Interviewer: How does a nanobody grip a patch of helices and loops where aromatic rings lie among charged and polar groups? That is the problem posed by this bacterial homing endonuclease LAGLIDADG domain-containing protein.

The target is: MTLGSFVRKRKYLFWSTKNYDGLSKEAVVEGILNYGDMNDVRELISLLGIQVVAKIFHEQTNRPRINYRPEVKNYFQLYFQKYA

The starting nanobody is: EVQLVESGGGLVQPGGSLTLSCAASGFSSGLGSAAWYRQAPGKKRELVAGINEDGDAGYMDSVKGRFTISRDNAKNSVYLQMNSLRAEDTAVYYCATPKDPSYSTSTGELGLLWGQGTLVTVSS

Here is the predicted structure of the unmutated complex.
């Protein structure tokens, strides 16, 4: 499964683009962790690997301006601390 | 100034229908992509449906087959047709669009312009 095919199965999470194959791993991780369900999260981890997803998440949340909701950030900080 | 204004909310019985509208103003190139979110009391805001600038639409699982998102580019408007409404659909519904259309891949909280919301109540 390619990243683009993963995204096309979940178009509502990526509604702001017409180029699904042009989305970066970073954009996909942000969308899935913010608004995906836990099945979406598990499938993303299966596709990219938990270390890649965790690294991207940590980089995205280690900024002055963060695009994660506080409760989502807190949840995945603990999640990756436990499983990554 | 760029604004989104939602309308069409109200009180309906279970099984009823409503059409929500989101009118955009102040966009120099028109409304590109848009989405509907909702937030019920005590719950997290959730993404319900989205439509891109080509008209390609997607839906969360619980609303598939019941809700239809559509757009009218001439009116800079996006609509949410809601059928077979259930009590769990009760929420304030918000439309959203990217603040900067040239960054059409951002769906993060800080990258979106939001309307003020319209209340949908499904009483049973």
């Amino acid at each position: 499964m390619t990243l683009g095919s993963f995204v096309r199965k979940r178009k509502y999470l990526f509604w702001s683009t017409k180029n699904y194959d042009g989305l970066s791993k970073e954009a996909v991780v942000e969308g899935i962790l913010n608004y995906g369900d836990m099945n979406d999260v598990r499938e993303l981890i299966s596709l990219l690997g938990i270390q890649v997803v965790a690294k991207i998440f940590h980089e995205q949340t280690n900024r002055p301006r963060i695009n994660y909701r506080p409760e989502v950030k807190n949840y995945f900080q603990l999640y990756f601390q436990k499983y990554a | 100034e760029v604004q989104l204004v939602e309308s069409g909310g109200g009180l309906v019985q279970p099984g009823g229908s409503l059409t929500l509208s989101c009118a955009a103003s102040g966009f120099s190139s028109g409304l590109g992509s848009a989405a509907w979110y909702r937030q019920a009391p005590g719950k997290k805001r959730e993404l319900v449906a989205g439509i891109n600038e080509d008209g390609d639409a997607g839906y969360m699982d619980s609303v598939k087959g019941r809700f239809t998102i559509s757009r009218d580019n001439a009116k800079n408007s996006v609509y949410l047709q809601m059928n077979s409404l259930r009590a769990e659909d009760t929420a304030v519904y918000y439309c959203a669009t990217p603040k900067d259309p040239s960054y059409s891949t951002s769906t993060g909280e800080l990258g979106l312009l939001w309307g003020q919301g319209t209340l949908v109540t499904v009483s049973s």

Designer: It has to cover the rings while leaving polar groups with partners or water. At the start, binder Ser33, Ala35, Leu47 and part of CDR3 surround target Trp15, while CDR2 acids pair with target Lys11 and Lys18. Numbering is sequential along each chain. All structures and outcomes here are computed predictions, with nothing measured in a lab.

Interviewer: With that design as the baseline, what does Ser33→Tyr do in the binder's CDR1?

Designer: Computed binding goes down. The ring keeps serine's contacts with target Trp15 and Ser16 and adds Thr17, but binder Asn52 loses its hydrogen bonds to target Thr17 and Tyr20. The bulk may displace neighbouring CDR2.

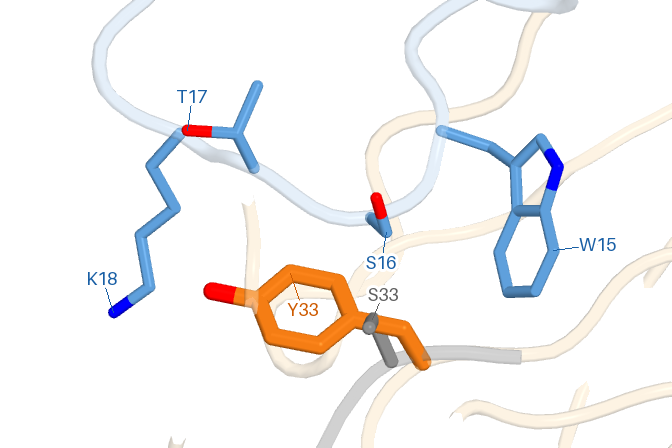
Ser33→Tyr, with the old side chain gray, the new one orange, and target Trp15, Ser16, Thr17 and Lys18 blue. The close-ups each come from a single predicted structure, whose polar contacts are dashed; some don't hold up in repeat predictions, and the text doesn't count them.

Interviewer: What about Ser28→Lys in CDR1, with Gly108→Ser and Leu110→Asp in CDR3?

Designer: Predicted affinity is lower. Position 28 has no lasting contact either way. Ser108 trades a backbone hydrogen bond to target Glu30 for contact with Asn67, while Asp110 only grazes target Arg65 and loses the backbone bond to Asn67. The effects cannot be separated.

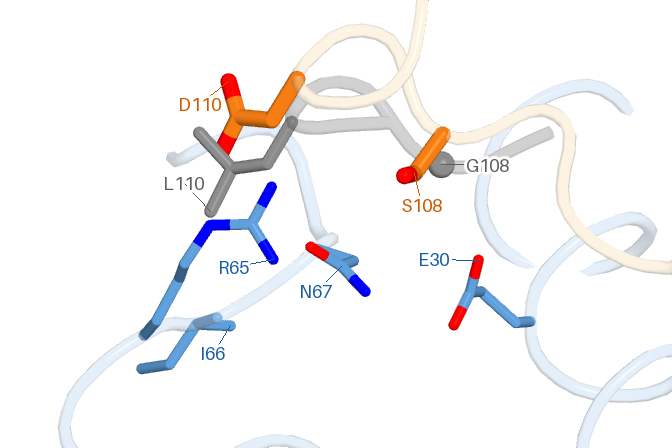
Leu110→Asp and Gly108→Ser beside target Glu30, Arg65 and Asn67.

Interviewer: And Ser33→Asn?

Designer: This mutant is less likely to bind, by the model. Asparagine adds a hydrogen bond to the target's Ser16 backbone, yet binder Asn52 again loses both of its bonds. Both larger residues seem to gain locally at CDR2's expense.

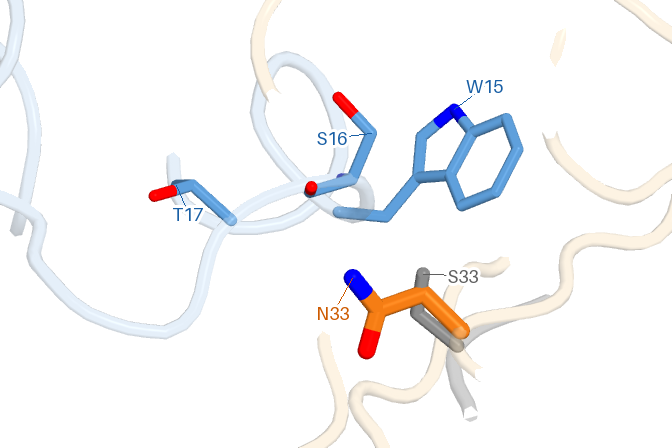
Ser33→Asn with target Trp15, Ser16 and Thr17.

Interviewer: In CDR2 itself, how does Asp54→Tyr fare?

Designer: Computed binding drops sharply. Aspartate lies against target Lys18, and the mutant cannot be placed reliably. A small acid plausibly suits that lysine better than a large neutral ring.

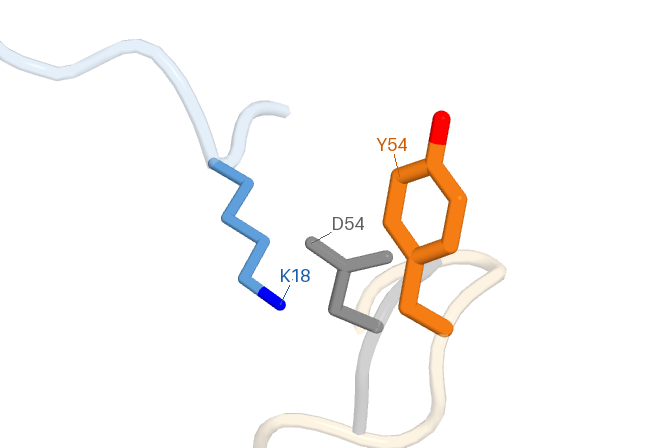
Asp54→Tyr near target Lys18.

Interviewer: What happens with Glu109→Tyr in CDR3?

Designer: Predicted affinity falls. Tyr109 rests against target Tyr68 and Arg69 and makes a backbone bond with Asn67, but glutamate's hydrogen bond to target Tyr35 disappears, as does binder Asn52's to target Tyr20. The new contacts apparently fail to compensate.

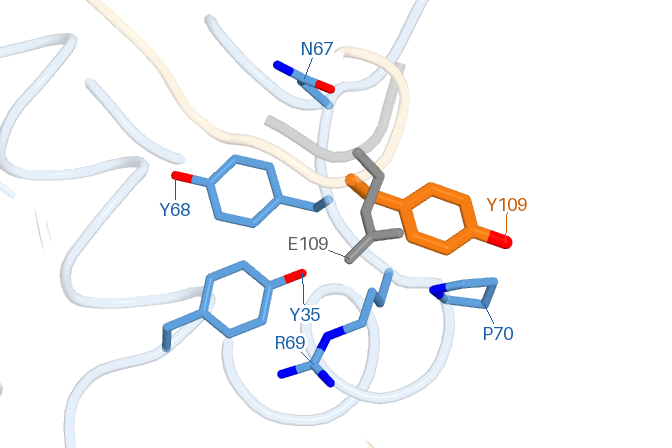
Glu109→Tyr among target Tyr35, Asn67, Tyr68 and Arg69.

Interviewer: And Thr105→Gln, in the same loop?

Designer: Computed binding goes up, and this becomes the baseline. Threonine touches target Leu23, while the longer glutamine also reaches Ala27 on a helix. That reach probably helps, although binder Asn52 slips away from target Lys18.

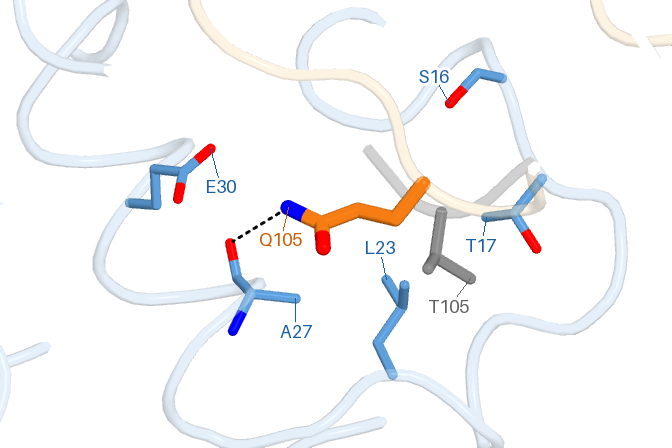
Thr105→Gln with target Leu23, Ala27 and Glu30.

Interviewer: Suppose Asp56→Ile in CDR2 comes with Thr107→Tyr and Glu109→Gln in CDR3?

Designer: Predicted affinity is much lower. Tyr107 gains contacts with target Phe14, Ser16 and Leu23, and position 109 remains loosely engaged. Ile56, however, gives up the salt bridge to target Lys11 and the hydrogen bond to Tyr20, a plausible cause that this combination cannot isolate.

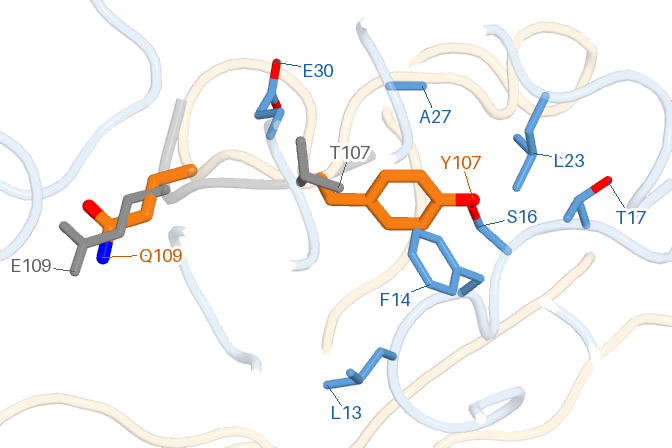
Thr107→Tyr and Glu109→Gln with target Phe14, Ser16, Leu23 and Glu30.

Interviewer: What of Ala35→Leu, Asp54→Glu and Thr97→Phe, one in each CDR?

Designer: By the model, binding is far less likely, and no dependable complex emerges. Ala35 sits against target Trp15 and Thr97 skims it, so larger residues may crowd the ring. Lengthening the acid beside target Lys18 could also contribute.

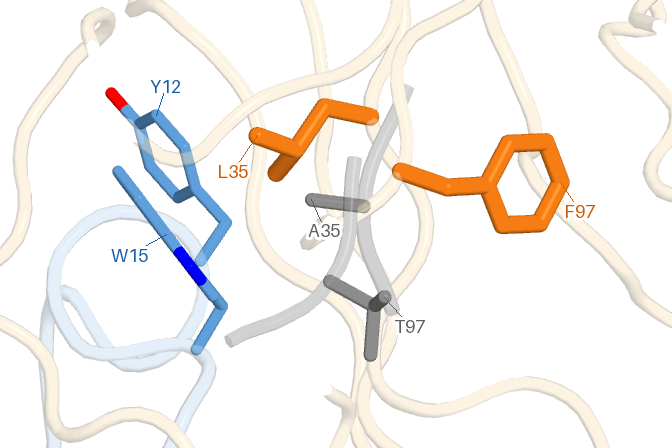
Ala35→Leu and Thr97→Phe near target Tyr12 and Trp15.

Interviewer: Within CDR3, how about Gln105→Thr, Thr107→Ile and Leu110→Asp?

Designer: Computed binding goes down steeply. Position 105 gains a backbone bond to target Ser16 but loses Ala27, Ile107 makes little contact, and Asp110 leaves target Arg65. Binder Tyr37 also loses its hydrogen bond to target Trp15, so several losses may add up.

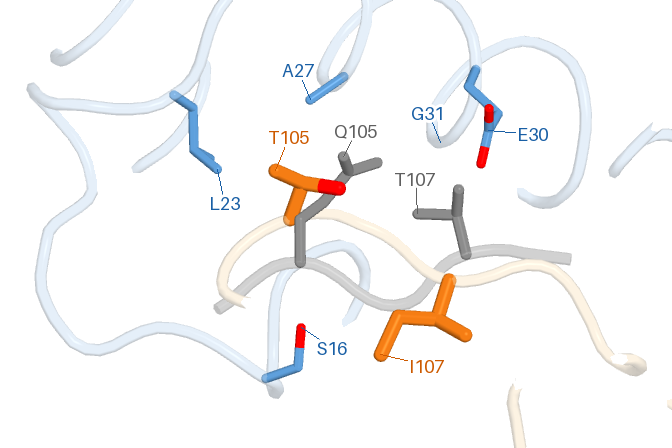
Gln105→Thr and Thr107→Ile with target Ser16, Leu23, Ala27 and Glu30.

Interviewer: What does Gly50→Leu do in CDR2?

Designer: It makes predicted affinity far lower, leaving the binding geometry uncertain. Glycine lies just within reach of target Tyr12 and Trp15, and there is probably no room for a leucine side chain.

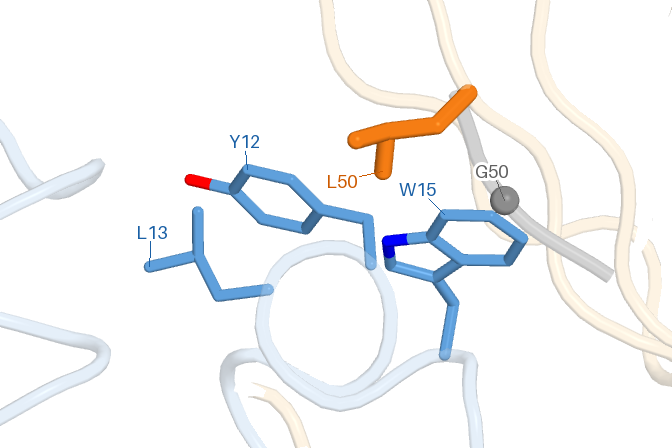
Gly50→Leu beside target Tyr12, Leu13 and Trp15.

Interviewer: And Ser33→Pro, Gln105→Ser and Glu109→Tyr together?

Designer: That mutant is much less likely to bind, by the model. Pro33 preserves serine's contacts and Tyr109 leans on target Arg69, but the short Ser105 only brushes target Leu23 and Ala27. Binder Leu47 also parts from target Tyr35. The blame may be shared.

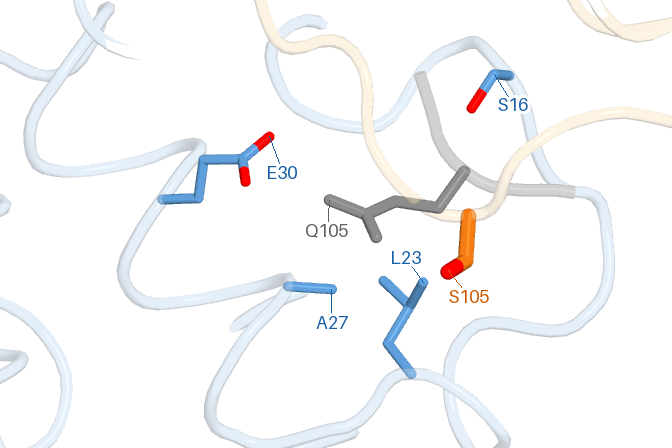
Gln105→Ser with target Ser16, Leu23 and Ala27.

Interviewer: How does Ser28→Thr fare?

Designer: Predicted affinity is higher, so Thr28 joins Gln105 in the baseline. Neither serine nor threonine touches the target consistently here, so the contacts do not explain the gain.

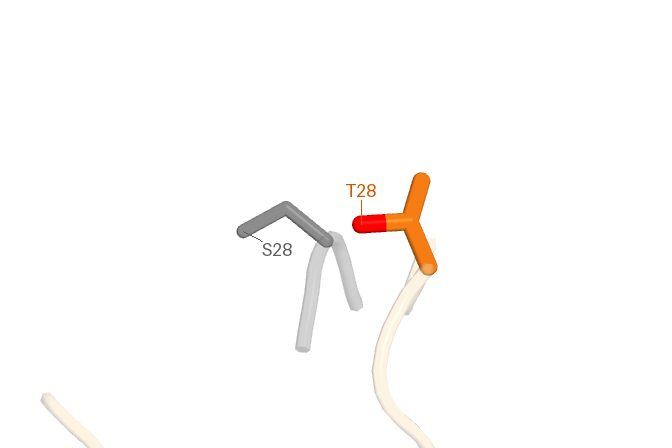
Ser28→Thr, with no target residue close enough to draw.

Interviewer: What about Gly111→Leu in CDR3?

Designer: Computed binding falls a long way. Glycine grazes target Asn67, and leucine adds only a glancing contact with Arg65. Binder Arg45 loses a hydrogen bond to target Tyr35, and binder Asn52 loses packing against target Thr17, suggesting a wider shift.

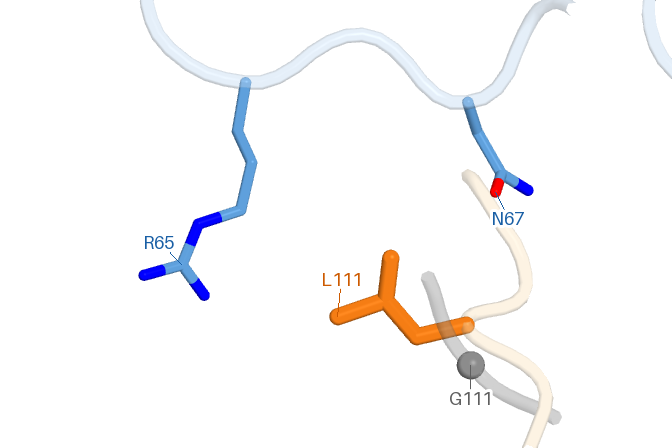
Gly111→Leu near target Arg65 and Asn67.

Interviewer: And Gly32→Lys in CDR1 with Leu110→Arg and Gly111→Leu?

Designer: Computed binding goes up, and all three enter the baseline. Arg110 still lies against target Arg65, despite their like charges, and hydrogen-bonds to target Asn67 through its side chain where leucine uses its backbone. Lys32 has no stable partner, and Leu111 hardly reaches the target. Since Leu111 alone is unfavorable, its companions appear to change or outweigh its effect, though neither can be credited individually.

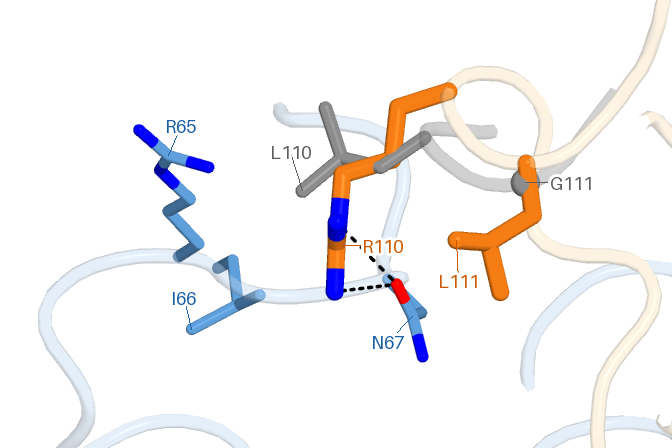
Leu110→Arg and Gly111→Leu with target Arg65, Ile66 and Asn67.

Interviewer: What follows from Ala35→Thr?

Designer: Much lower predicted affinity, with no trustworthy arrangement of the chains. Alanine's methyl meets target Trp15, and a branched side chain probably does not fit. That agrees with the earlier mutant containing Leu35.

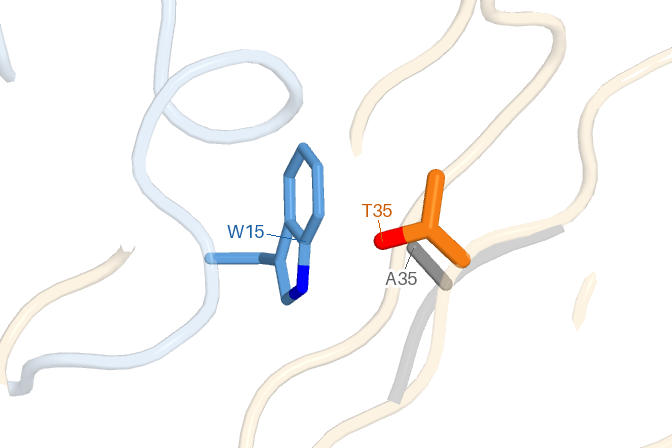
Ala35→Thr beside target Trp15.

Interviewer: How about Gly50→Phe with Ser104→Leu and Arg110→Trp in CDR3?

Designer: The model finds binding far less likely and settles on no clear placement. In the baseline, Ser104 touches target Thr17 and Arg110 bonds to target Asn67. Either change could matter, although bulk at position 50 is already suspect.

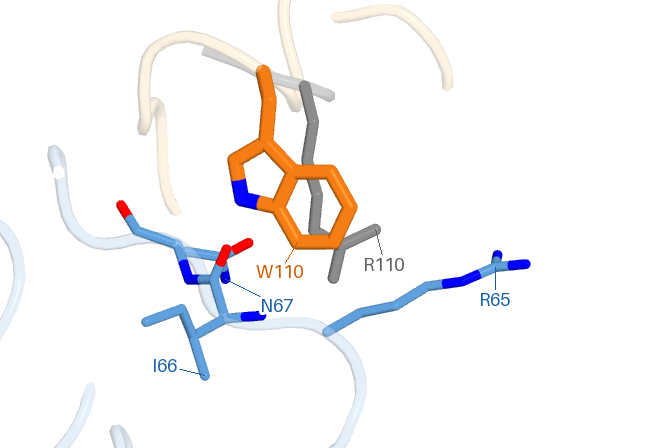
Arg110→Trp, laid onto the earlier design's pose, with target Arg65, Ile66 and Asn67.

Interviewer: What does Gln105→Thr do on its own?

Designer: Predicted affinity is lower. In this baseline, glutamine touches target Leu23 and Ala27 and hydrogen-bonds to Ser24 and the Gly22 backbone. Threonine keeps only Leu23, which supports the value of a long side chain with a polar tip.

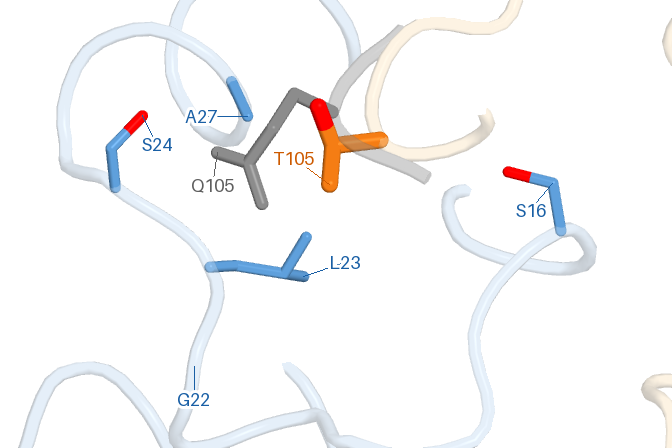
Gln105→Thr with target Gly22, Leu23, Ser24 and Ala27.

Interviewer: And Gly50→Leu, Asn52→Tyr and Glu109→Met?

Designer: Computed binding goes down heavily, and the complex is too uncertain to read. The substitutions remove the amide that bonds to target Thr17 and Tyr20 and the acid that bonds to target Tyr35, but Leu50 alone could account for the drop.

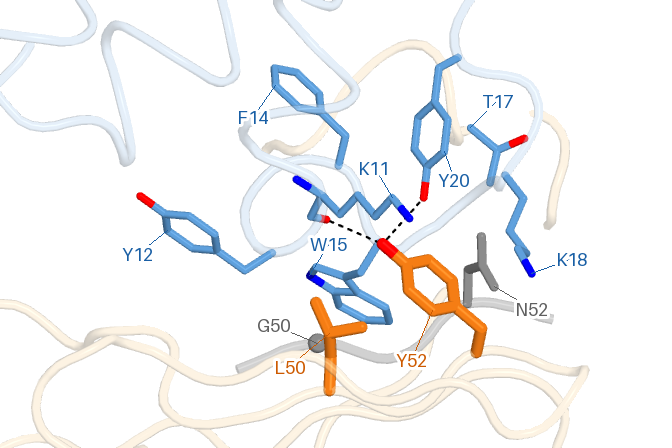
Asn52→Tyr and Gly50→Leu among target Tyr12, Trp15, Thr17 and Tyr20.

Interviewer: Which design comes out best?

Designer: The one carrying Ser28→Thr, Gly32→Lys, Thr105→Gln, Leu110→Arg and Gly111→Leu. Its predicted affinity is far higher than the starting design's, and its interface is modelled with confidence.

Its sequence is: EVQLVESGGGLVQPGGSLTLSCAASGFTSGLKSAAWYRQAPGKKRELVAGINEDGDAGYMDSVKGRFTISRDNAKNSVYLQMNSLRAEDTAVYYCATPKDPSYSQSTGERLLLWGQGTLVTVSS

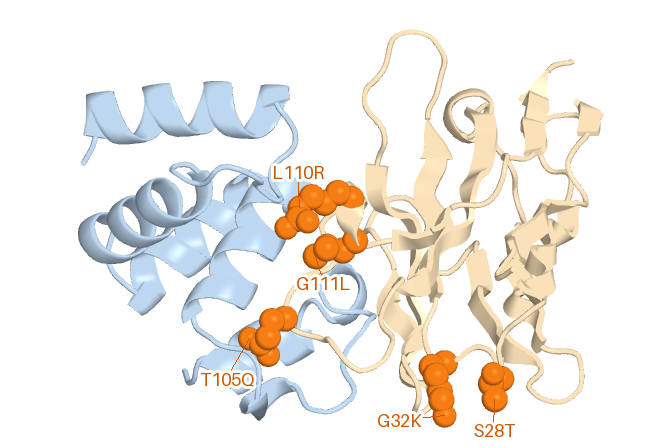
The final complex, with the target pale blue, the binder pale orange and side chains that differ from the start as orange spheres.

Interviewer: So what does this target want from a binder?

Designer: The predictions favor a close fit around target Trp15, with small binder residues at 33, 35 and 50, nonpolar packing from Leu47, Pro98 and Leu112, and a hydrogen bond from Tyr37. In CDR2, they favor acids at 53, 54 and 56 facing target Lys18 and Lys11, with binder Asn52 bonding to target Thr17 and Tyr20.

In CDR3, they favor long polar side chains: Gln105 reaching target Gly22 and Ser24, Glu109 bonding to target Tyr35 and, in the company of Lys32 and Leu111, Arg110 bonding to target Asn67. They argue against adding bulk at 33, 35 or 50, replacing Asp54 with a ring, or trading established hydrogen bonds and salt bridges for extra packing.